Biochemist: The target is an AGAP004197-PA-like protein from Protostomia, possibly just one domain of it: MLHRKADIALIGLAVMGQNLILNMDSKGFVVCAYNRTVDKVTHFLENEAKGTNIIGASSLQDMVNKLKKPRKIMMLVKGKRNVGQHVRAGSIGP

The starting binder is a nanobody, numbered sequentially along its chain: QVQLQESGGGLVQAGGSLRLSCAASGRTNSDWTFGWFRQAPGKEREFVAAIIPALGYTKYVDSVKGRFTISRDNSKNTVYLEMNSLKPEDTAVYYCGADEDPDIHATSPDDFDYWGQGTQVTVSS

This is the structural model for those sequences.
Amino acid sequence: MLHRKADIALIGLAVMGQNLILNMDSKGFVVCAYNRTVDKVTHFLENEAKGTNIIGASSLQDMVNKLKKPRKIMMLVKGKRNVGQHVRAGSIGP
Amino acid sequence: QVQLQESGGGLVQAGGSLRLSCAASGRTNSDWTFGWFRQAPGKEREFVAAIIPALGYTKYVDSVKGRFTISRDNSKNTVYLEMNSLKPEDTAVYYCGADEDPDIHATSPDDFDYWGQGTQVTVSS
Repeated sequence: MLHRKADIALIGLAVMGQNLILNMDSKGFVVCAYNRTVDKVTHFLENEAKGTNIIGASSLQDMVNKLKKPRKIMMLVKGKRNVGQHVRAGSIGP
Repeated sequence: QVQLQESGGGLVQAGGSLRLSCAASGRTNSDWTFGWFRQAPGKEREFVAAIIPALGYTKYVDSVKGRFTISRDNSKNTVYLEMNSLKPEDTAVYYCGADEDPDIHATSPDDFDYWGQGTQVTVSS
């Protein structure tokens, strides 16, 4: 079995995160998707991302293990006190 | 439920060093963001440093870069803040915070769900 390493990971599967992942997949990037609520990853892969090359992760450690080096990670997660979505691009390391 | 307990504060002369500890209990894990904040009298609680242990990502407010180091003990649920070259303006109550979201750029107190009771750091000139 060949294990494809992802080019980039994205944390956060609200609407903006899903759209960005789908756009990157359409341009030929292999994207690893993670969300704190892991059932959202499963739902996304089975629905909106059906038929794509997008791969899911069950934890941050699983996500890191699926990324090629150097690892690129984007973080698009909610703020704790606000109802809306926070869009944040994270530093990529190493 | 999550409980955070800070320790290691005290009185130190300018130029000195202290190491703060934040012991976490309950359902935290390495995927969370842990942070240190501080509050001087009459001021709002401000961001100092954060770490996402699972990624090894750290972030610091500019005023402490090169002087403070945030870290986590892999064998324990404890986050540290090593403070070197302390200045009187570092005097504050230091709080440990935890955020269930892994977001290193979330530096507002409002982004953190859990807080410790704080530990006093006083830097005399």

Where do they meet?

Structural biologist: The binder's CDR2 covers a hydrophobic patch formed by the target's helical Leu60 and strand residues Ile73 and Met75. Its acidic CDR3 faces the target's Arg36, Lys80, Arg81 and Arg88. All the structures and effects here are model predictions, untested by experiment.

Biochemist: The first candidate changes the binder's Asp99 to Trp, in CDR3. What happens?

Structural biologist: It is less likely to bind than the start, by the model. Asp99 forms a salt bridge with the target's Lys80, and the mutant cannot be placed reliably. A bulky, neutral ring is probably a poor substitute for that charge pair.

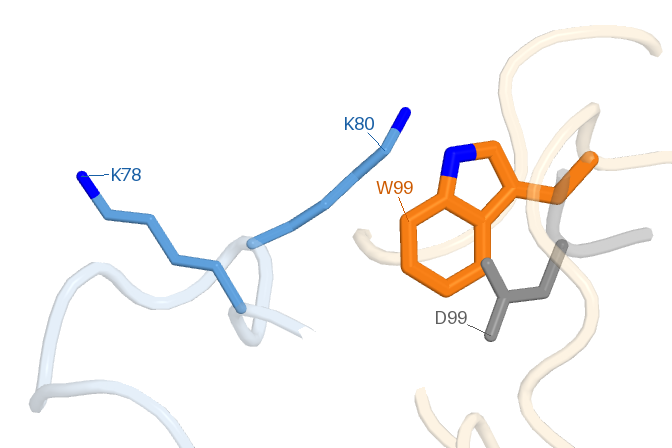
Asp99 to Trp near the target's Lys78 and Lys80, with the old side chain gray, the new one orange and target residues blue. Here and below, any dashes link polar atoms that lie close in one sampled model; a bond that most other predictions lack is treated as absent in the text.

Biochemist: What about Tyr57 to Leu in CDR2, with Asp101 to Asn in CDR3?

Structural biologist: The model rates that pair less likely to bind. Tyr57 rests on the target's Ile73 and Met75, while Asp101 pairs with Arg36 and touches Val77. With both a ring and a charge removed, the pose is uncertain, and either mutation could be responsible.

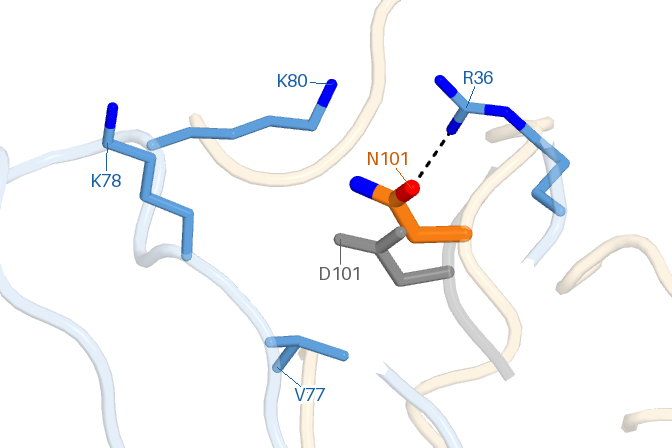
Asp101 to Asn, with the target's Arg36, Val77, Lys78 and Lys80.

Biochemist: And Tyr57 to His alone?

Structural biologist: Again less likely to bind, by the model, with no dependable pose. Histidine keeps a ring, but a smaller, more polar one that may cover the target's Ile73 and Met75 poorly.

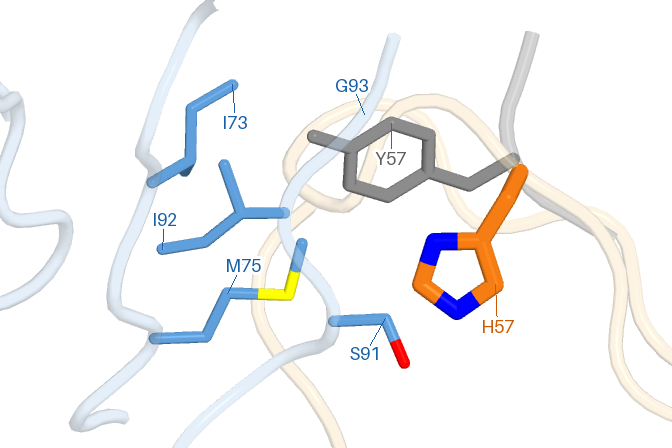
Tyr57 to His, overlaid on the starting pose near the target's Ile73 and Met75.

Biochemist: How does Tyr57 to Arg fare?

Structural biologist: Binding is predicted to be less likely, and the placement is unclear. Arginine presumably brings an unwelcome positive charge to a hydrophobic patch on an already basic surface. The start remains the running best.

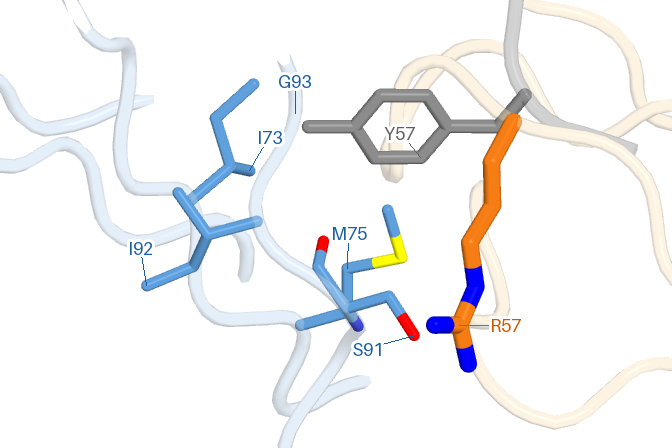
Tyr57 to Arg, overlaid on the starting pose near the target's Ile73 and Met75.

Biochemist: Next is Ile52 to Val, also in CDR2.

Structural biologist: This candidate is more likely to bind, by the model, and becomes the running best. Ile52 touches the target's Met75, whereas valine makes no lasting contact, and the nanobody shifts. Its Leu55 leaves Ile73 and its Tyr57 leaves Met75, both now meeting the target's Ile92. In CDR3, Asp103 gains contact with Arg88, and Ile104 with Gly90 and Ile92. Losing a methyl group may let the loops settle more comfortably.

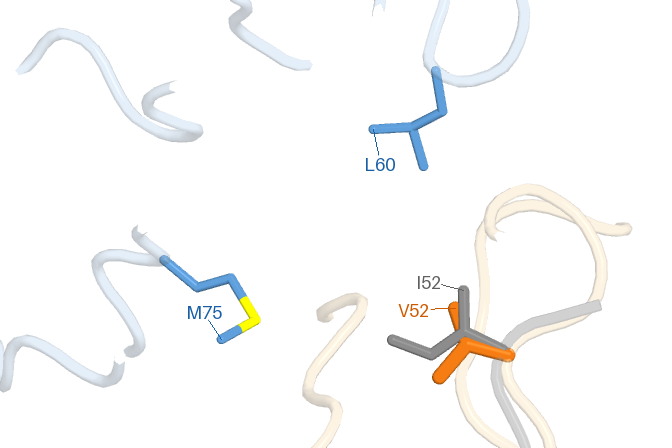
Ile52 to Val, with the target's Leu60 and Met75.

Biochemist: Keeping Val52, what about Leu55 to Asn plus Asp101 to Gly?

Structural biologist: The model finds this far less likely to bind and cannot settle on a pose. Leu55 lies against the target's Leu60 and Ile92, and Asp101 against Arg36 and Val77. One mutation makes a hydrophobic contact polar and the other removes a side chain, but their effects cannot be separated.

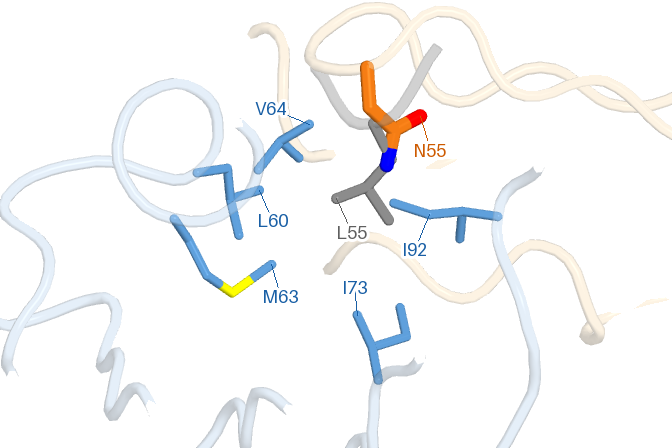
Leu55 to Asn, overlaid on the earlier pose near the target's Leu60 and Ile92.

Biochemist: And Leu55 to Glu with Glu100 to Pro?

Structural biologist: Much less likely to bind, by the model, with no trustworthy placement. Position 55 would bring a charge toward the target's Leu60 and Ile92. Proline cannot keep Glu100's salt bridge to Arg36, and it constrains the CDR3 backbone. Either could contribute.

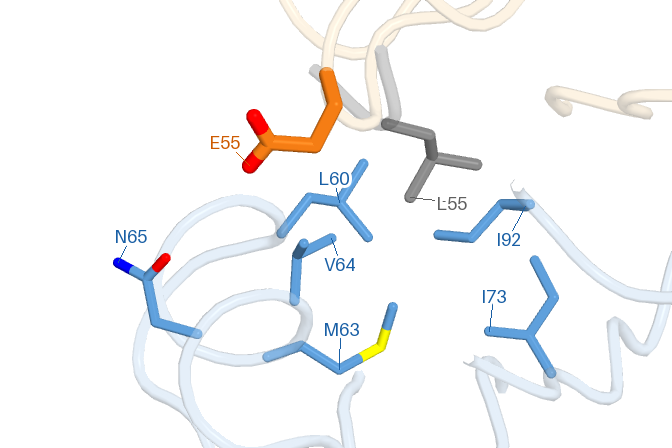
Leu55 to Glu, overlaid on the earlier pose near the target's Leu60 and Ile92.

Biochemist: What does Tyr57 to Lys do?

Structural biologist: It makes predicted binding far less likely and leaves the pose unresolved. Tyr57 now leans on the target's Ile92, and a flexible, charged chain probably cannot replace its broad ring.

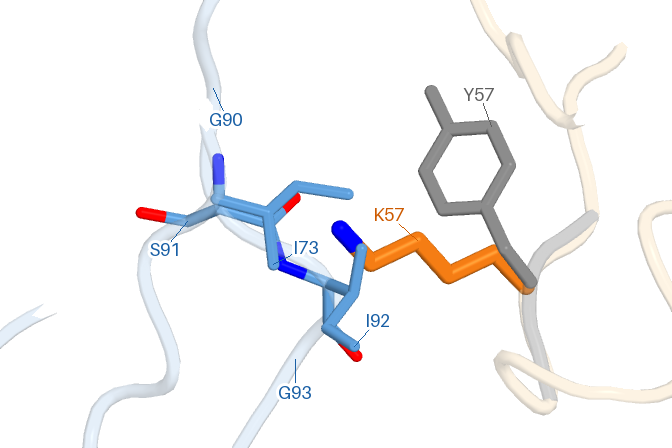
Tyr57 to Lys, overlaid on the earlier pose near the target's Ser91 and Ile92.

Biochemist: How about Leu55 to Ser by itself?

Structural biologist: That is far less likely to bind, by the model, and its position is uncertain. This candidate isolates position 55, suggesting that a small, polar side chain cannot fill the space leucine occupies against the target's Leu60 and Ile92.

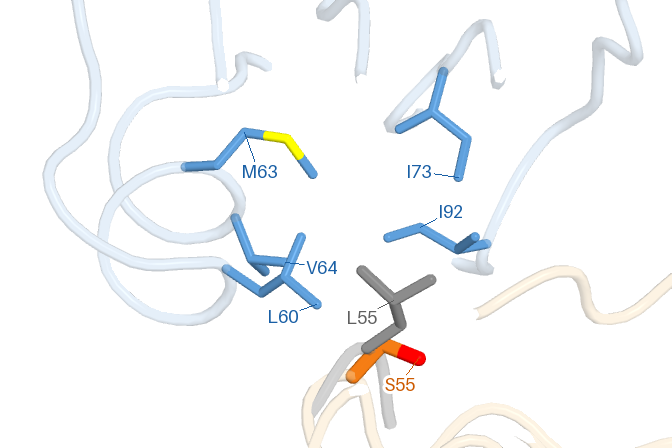
Leu55 to Ser, overlaid on the earlier pose near the target's Leu60 and Ile92.

Biochemist: And Tyr57 to His, now alongside Val52?

Structural biologist: Here the model makes it much less likely to bind than the running best, again without a reliable pose. Histidine seems no better a partner for the target's Ile92 than it was for Ile73 and Met75.

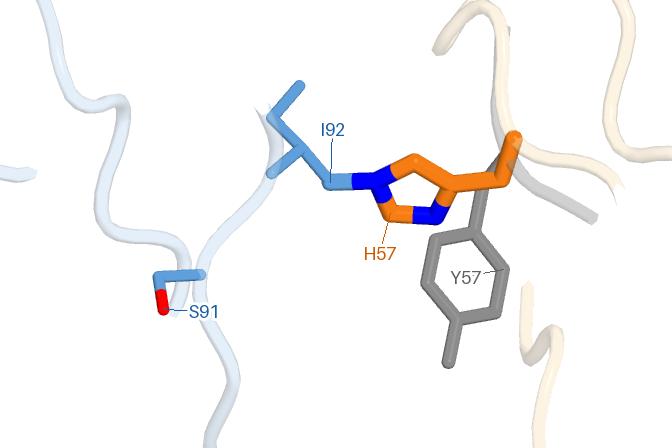
Tyr57 to His, with the target's Ser91 and Ile92.

Biochemist: What happens with His105 to Glu, in CDR3?

Structural biologist: It is about as likely to bind, by the model, so the running best keeps histidine. His105 touches the target's Arg88 and hydrogen-bonds to the backbone of Ala89. Glutamate still touches Arg88 and has a backbone hydrogen bond with it instead. No salt bridge appears, so placing an acid near an arginine does not guarantee a gain.

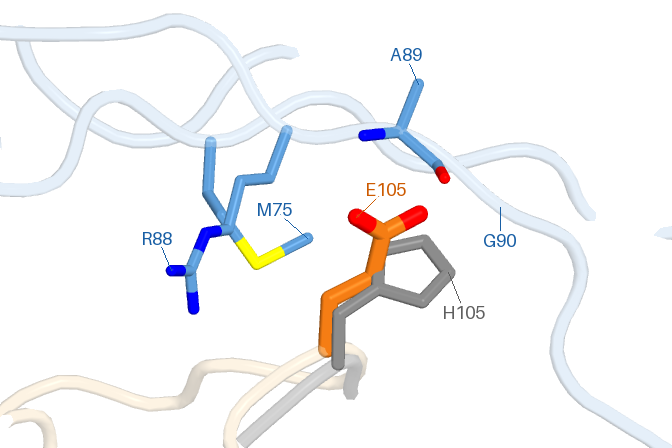
His105 to Glu, with the target's Arg88 and Ala89.

Biochemist: Now Thr33 to Leu in CDR1, with Gly56 to Phe in CDR2?

Structural biologist: The model judges this more likely to bind, and both mutations join the running best. Neither original residue holds a steady contact, and nor does Leu33, but Phe56 reaches the target's Val64, Gly93 and Pro94. The binder's Asp110 gains a salt bridge with Arg81. Meanwhile Pro102 loses the target's Ile11, Ile104 loses Ile92, and Asp111 loses a salt bridge with Arg88. The ring's added hydrophobic coverage is a plausible explanation, though neither mutation is tried alone.

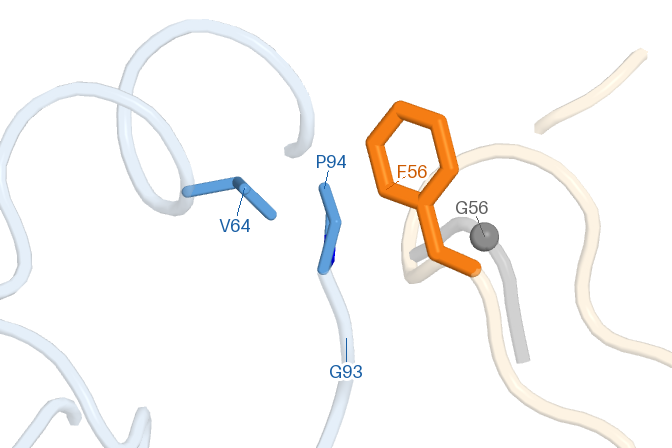
Gly56 to Phe, with the target's Val64, Gly93 and Pro94.

Biochemist: From there, what about Leu55 to Val and Tyr57 to Val?

Structural biologist: By the model, they make binding far less likely, and no clear pose emerges. Leu55 still meets the target's Leu60 and Ile92, while Tyr57 only grazes Ser91. Valine is hydrophobic but short and branched near the backbone, so reach or loop shape may suffer at either position.

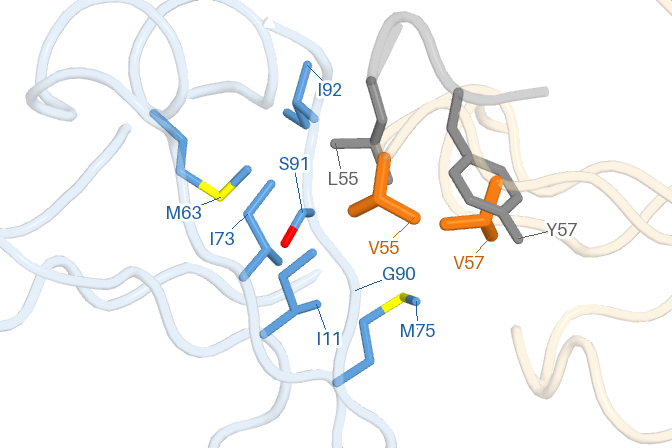
Leu55 to Val and Tyr57 to Val, with target residues including Ile73, Ser91 and Ile92.

Biochemist: And Asp101 to Ser with Asp110 to Ser?

Structural biologist: That candidate is also much less likely to bind, by the model, and cannot be positioned with confidence. These aspartates form salt bridges with the target's Arg36 and Arg81, respectively. Removing both probably weakens CDR3's match to the basic surface, though each one's share is unknown.

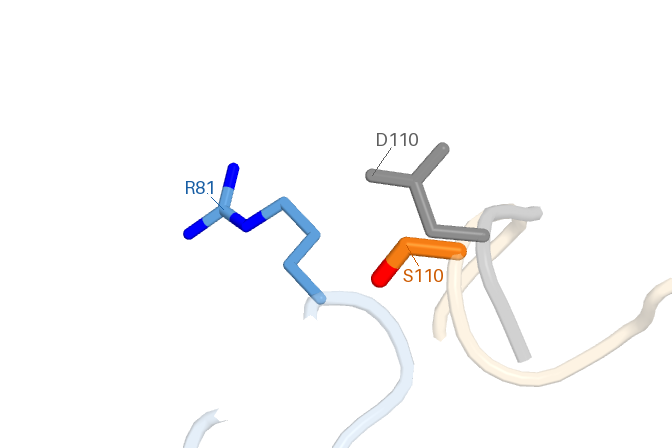
Asp110 to Ser, with the target's Arg81.

Biochemist: What of Asp111 to Trp, in the same loop?

Structural biologist: It comes out far less likely to bind in the model, with an uncertain pose. Asp111 only brushes the target's Lys80, so its contacts do not explain the drop. Lost charge or added bulk might disturb the loop.

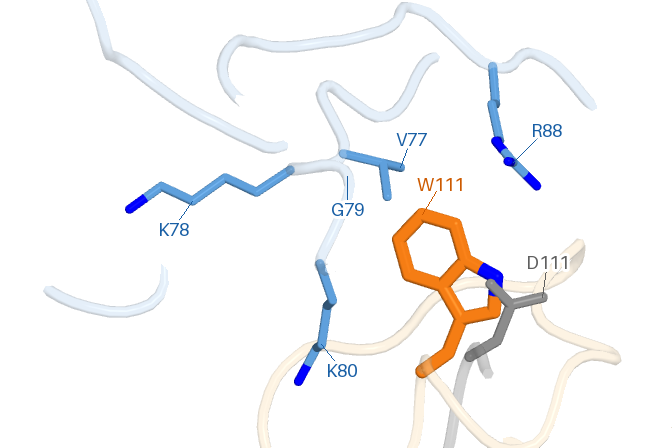
Asp111 to Trp, with target residues including Lys80 and Arg88.

Biochemist: How does Asp101 to Glu compare?

Structural biologist: It is more likely to bind, by the model, and becomes the running best. The aspartate's salt bridge with the target's Arg36 gives way to contact with Val77 and a hydrogen bond to the Lys78 backbone. The extra methylene apparently lets the acid reach the strand, so that particular salt bridge seems dispensable.

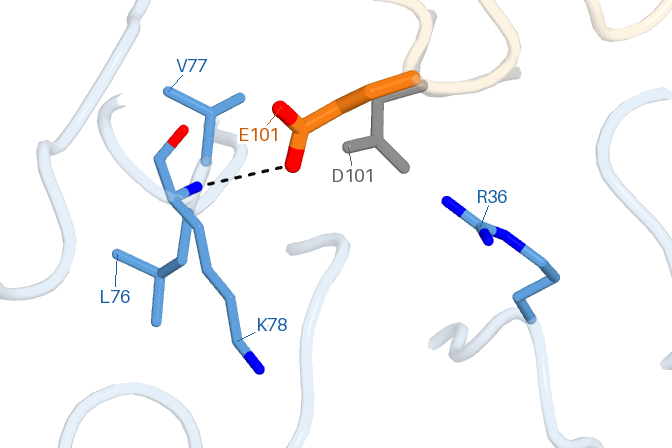
Asp101 to Glu, with the target's Arg36, Val77 and Lys78.

Biochemist: Then Glu101 to Tyr?

Structural biologist: The model considers it far less likely to bind. Tyrosine trades the target's Val77 and Lys78 for Ile11, Met75 and Leu76, hydrogen-bonding to the Leu76 backbone. The binder's Pro102 gains Leu60, but Tyr57 loses a contact it had regained with Ile92, and Asp103 loses Val77. The new contacts do not explain the outcome; perhaps the missing charge and displaced neighbors outweigh them.

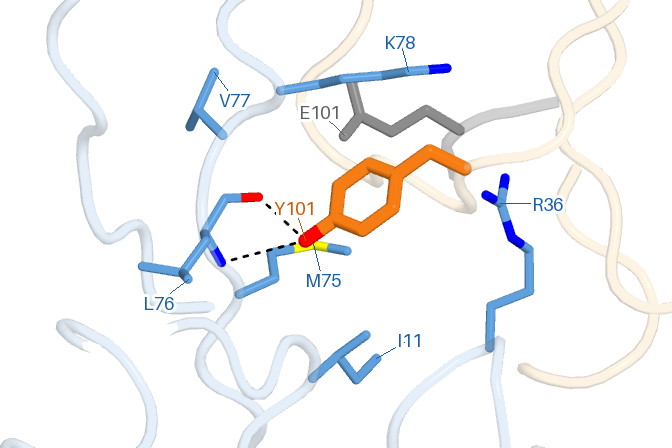
Glu101 to Tyr, with target residues including Ile11, Met75, Leu76 and Val77.

Biochemist: And Leu55 to Lys?

Structural biologist: Far less likely to bind, by the model, with no convincing placement. Leu55 nestles against the target's Leu60 and Ile92, and its backbone hydrogen-bonds to that of Gly93. Lysine is long enough, but its charge probably suits this hydrophobic spot poorly.

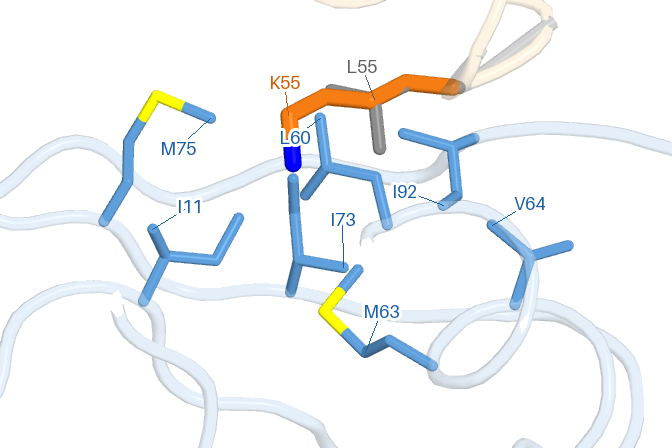
Leu55 to Lys, overlaid on the earlier pose near the target's Leu60 and Ile92.

Biochemist: Which design is best overall?

Structural biologist: The one combining Thr33 to Leu, Ile52 to Val, Gly56 to Phe and Asp101 to Glu. By the model, it is far more likely to bind than the start, and its interface is confidently predicted. Its sequence is: QVQLQESGGGLVQAGGSLRLSCAASGRTNSDWLFGWFRQAPGKEREFVAAIVPALFYTKYVDSVKGRFTISRDNSKNTVYLEMNSLKPEDTAVYYCGADEEPDIHATSPDDFDYWGQGTQVTVSS

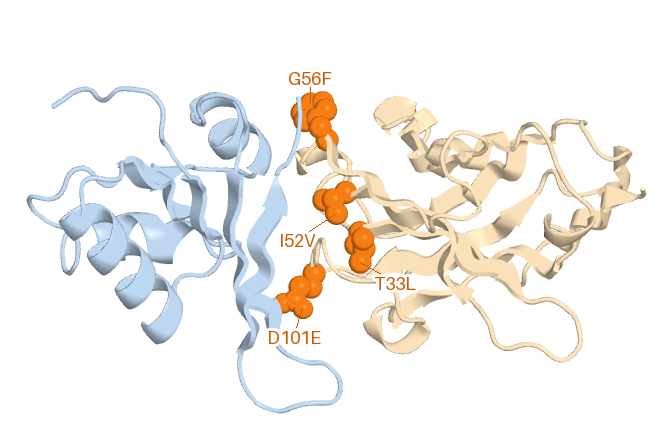
The final complex, with the target pale blue, the binder pale orange and side chains that differ from the start as orange spheres.

Biochemist: So what does this target want from a binder?

Structural biologist: The predictions favor a hydrophobic CDR2 beside an acidic CDR3. In CDR2, Leu55 covers the target's Leu60 and Ile92, Tyr57 also meets Ile92, and the smaller valine is preferred at 52. Phe56, introduced together with Leu33, extends the coverage to Val64, Gly93 and Pro94. The backbones of Leu55 and Phe56 both hydrogen-bond to the target's Gly93.

In CDR3, Asp99 and Asp113 pair with the target's Lys80, Asp103 with Arg88, and Asp110 with Arg81. Glu100 lies against Arg36, and Ile104 covers Ile73 and Met75, although several of these positions are never varied. Position 101 does best with glutamate reaching Val77 and the Lys78 backbone, while 105 accepts histidine or glutamate.

The predictions argue against small polar or charged side chains at 55, against the histidine and basic replacements tried for Tyr57, and against swapping the acids at 99, 101 or 111 for bulky aromatics.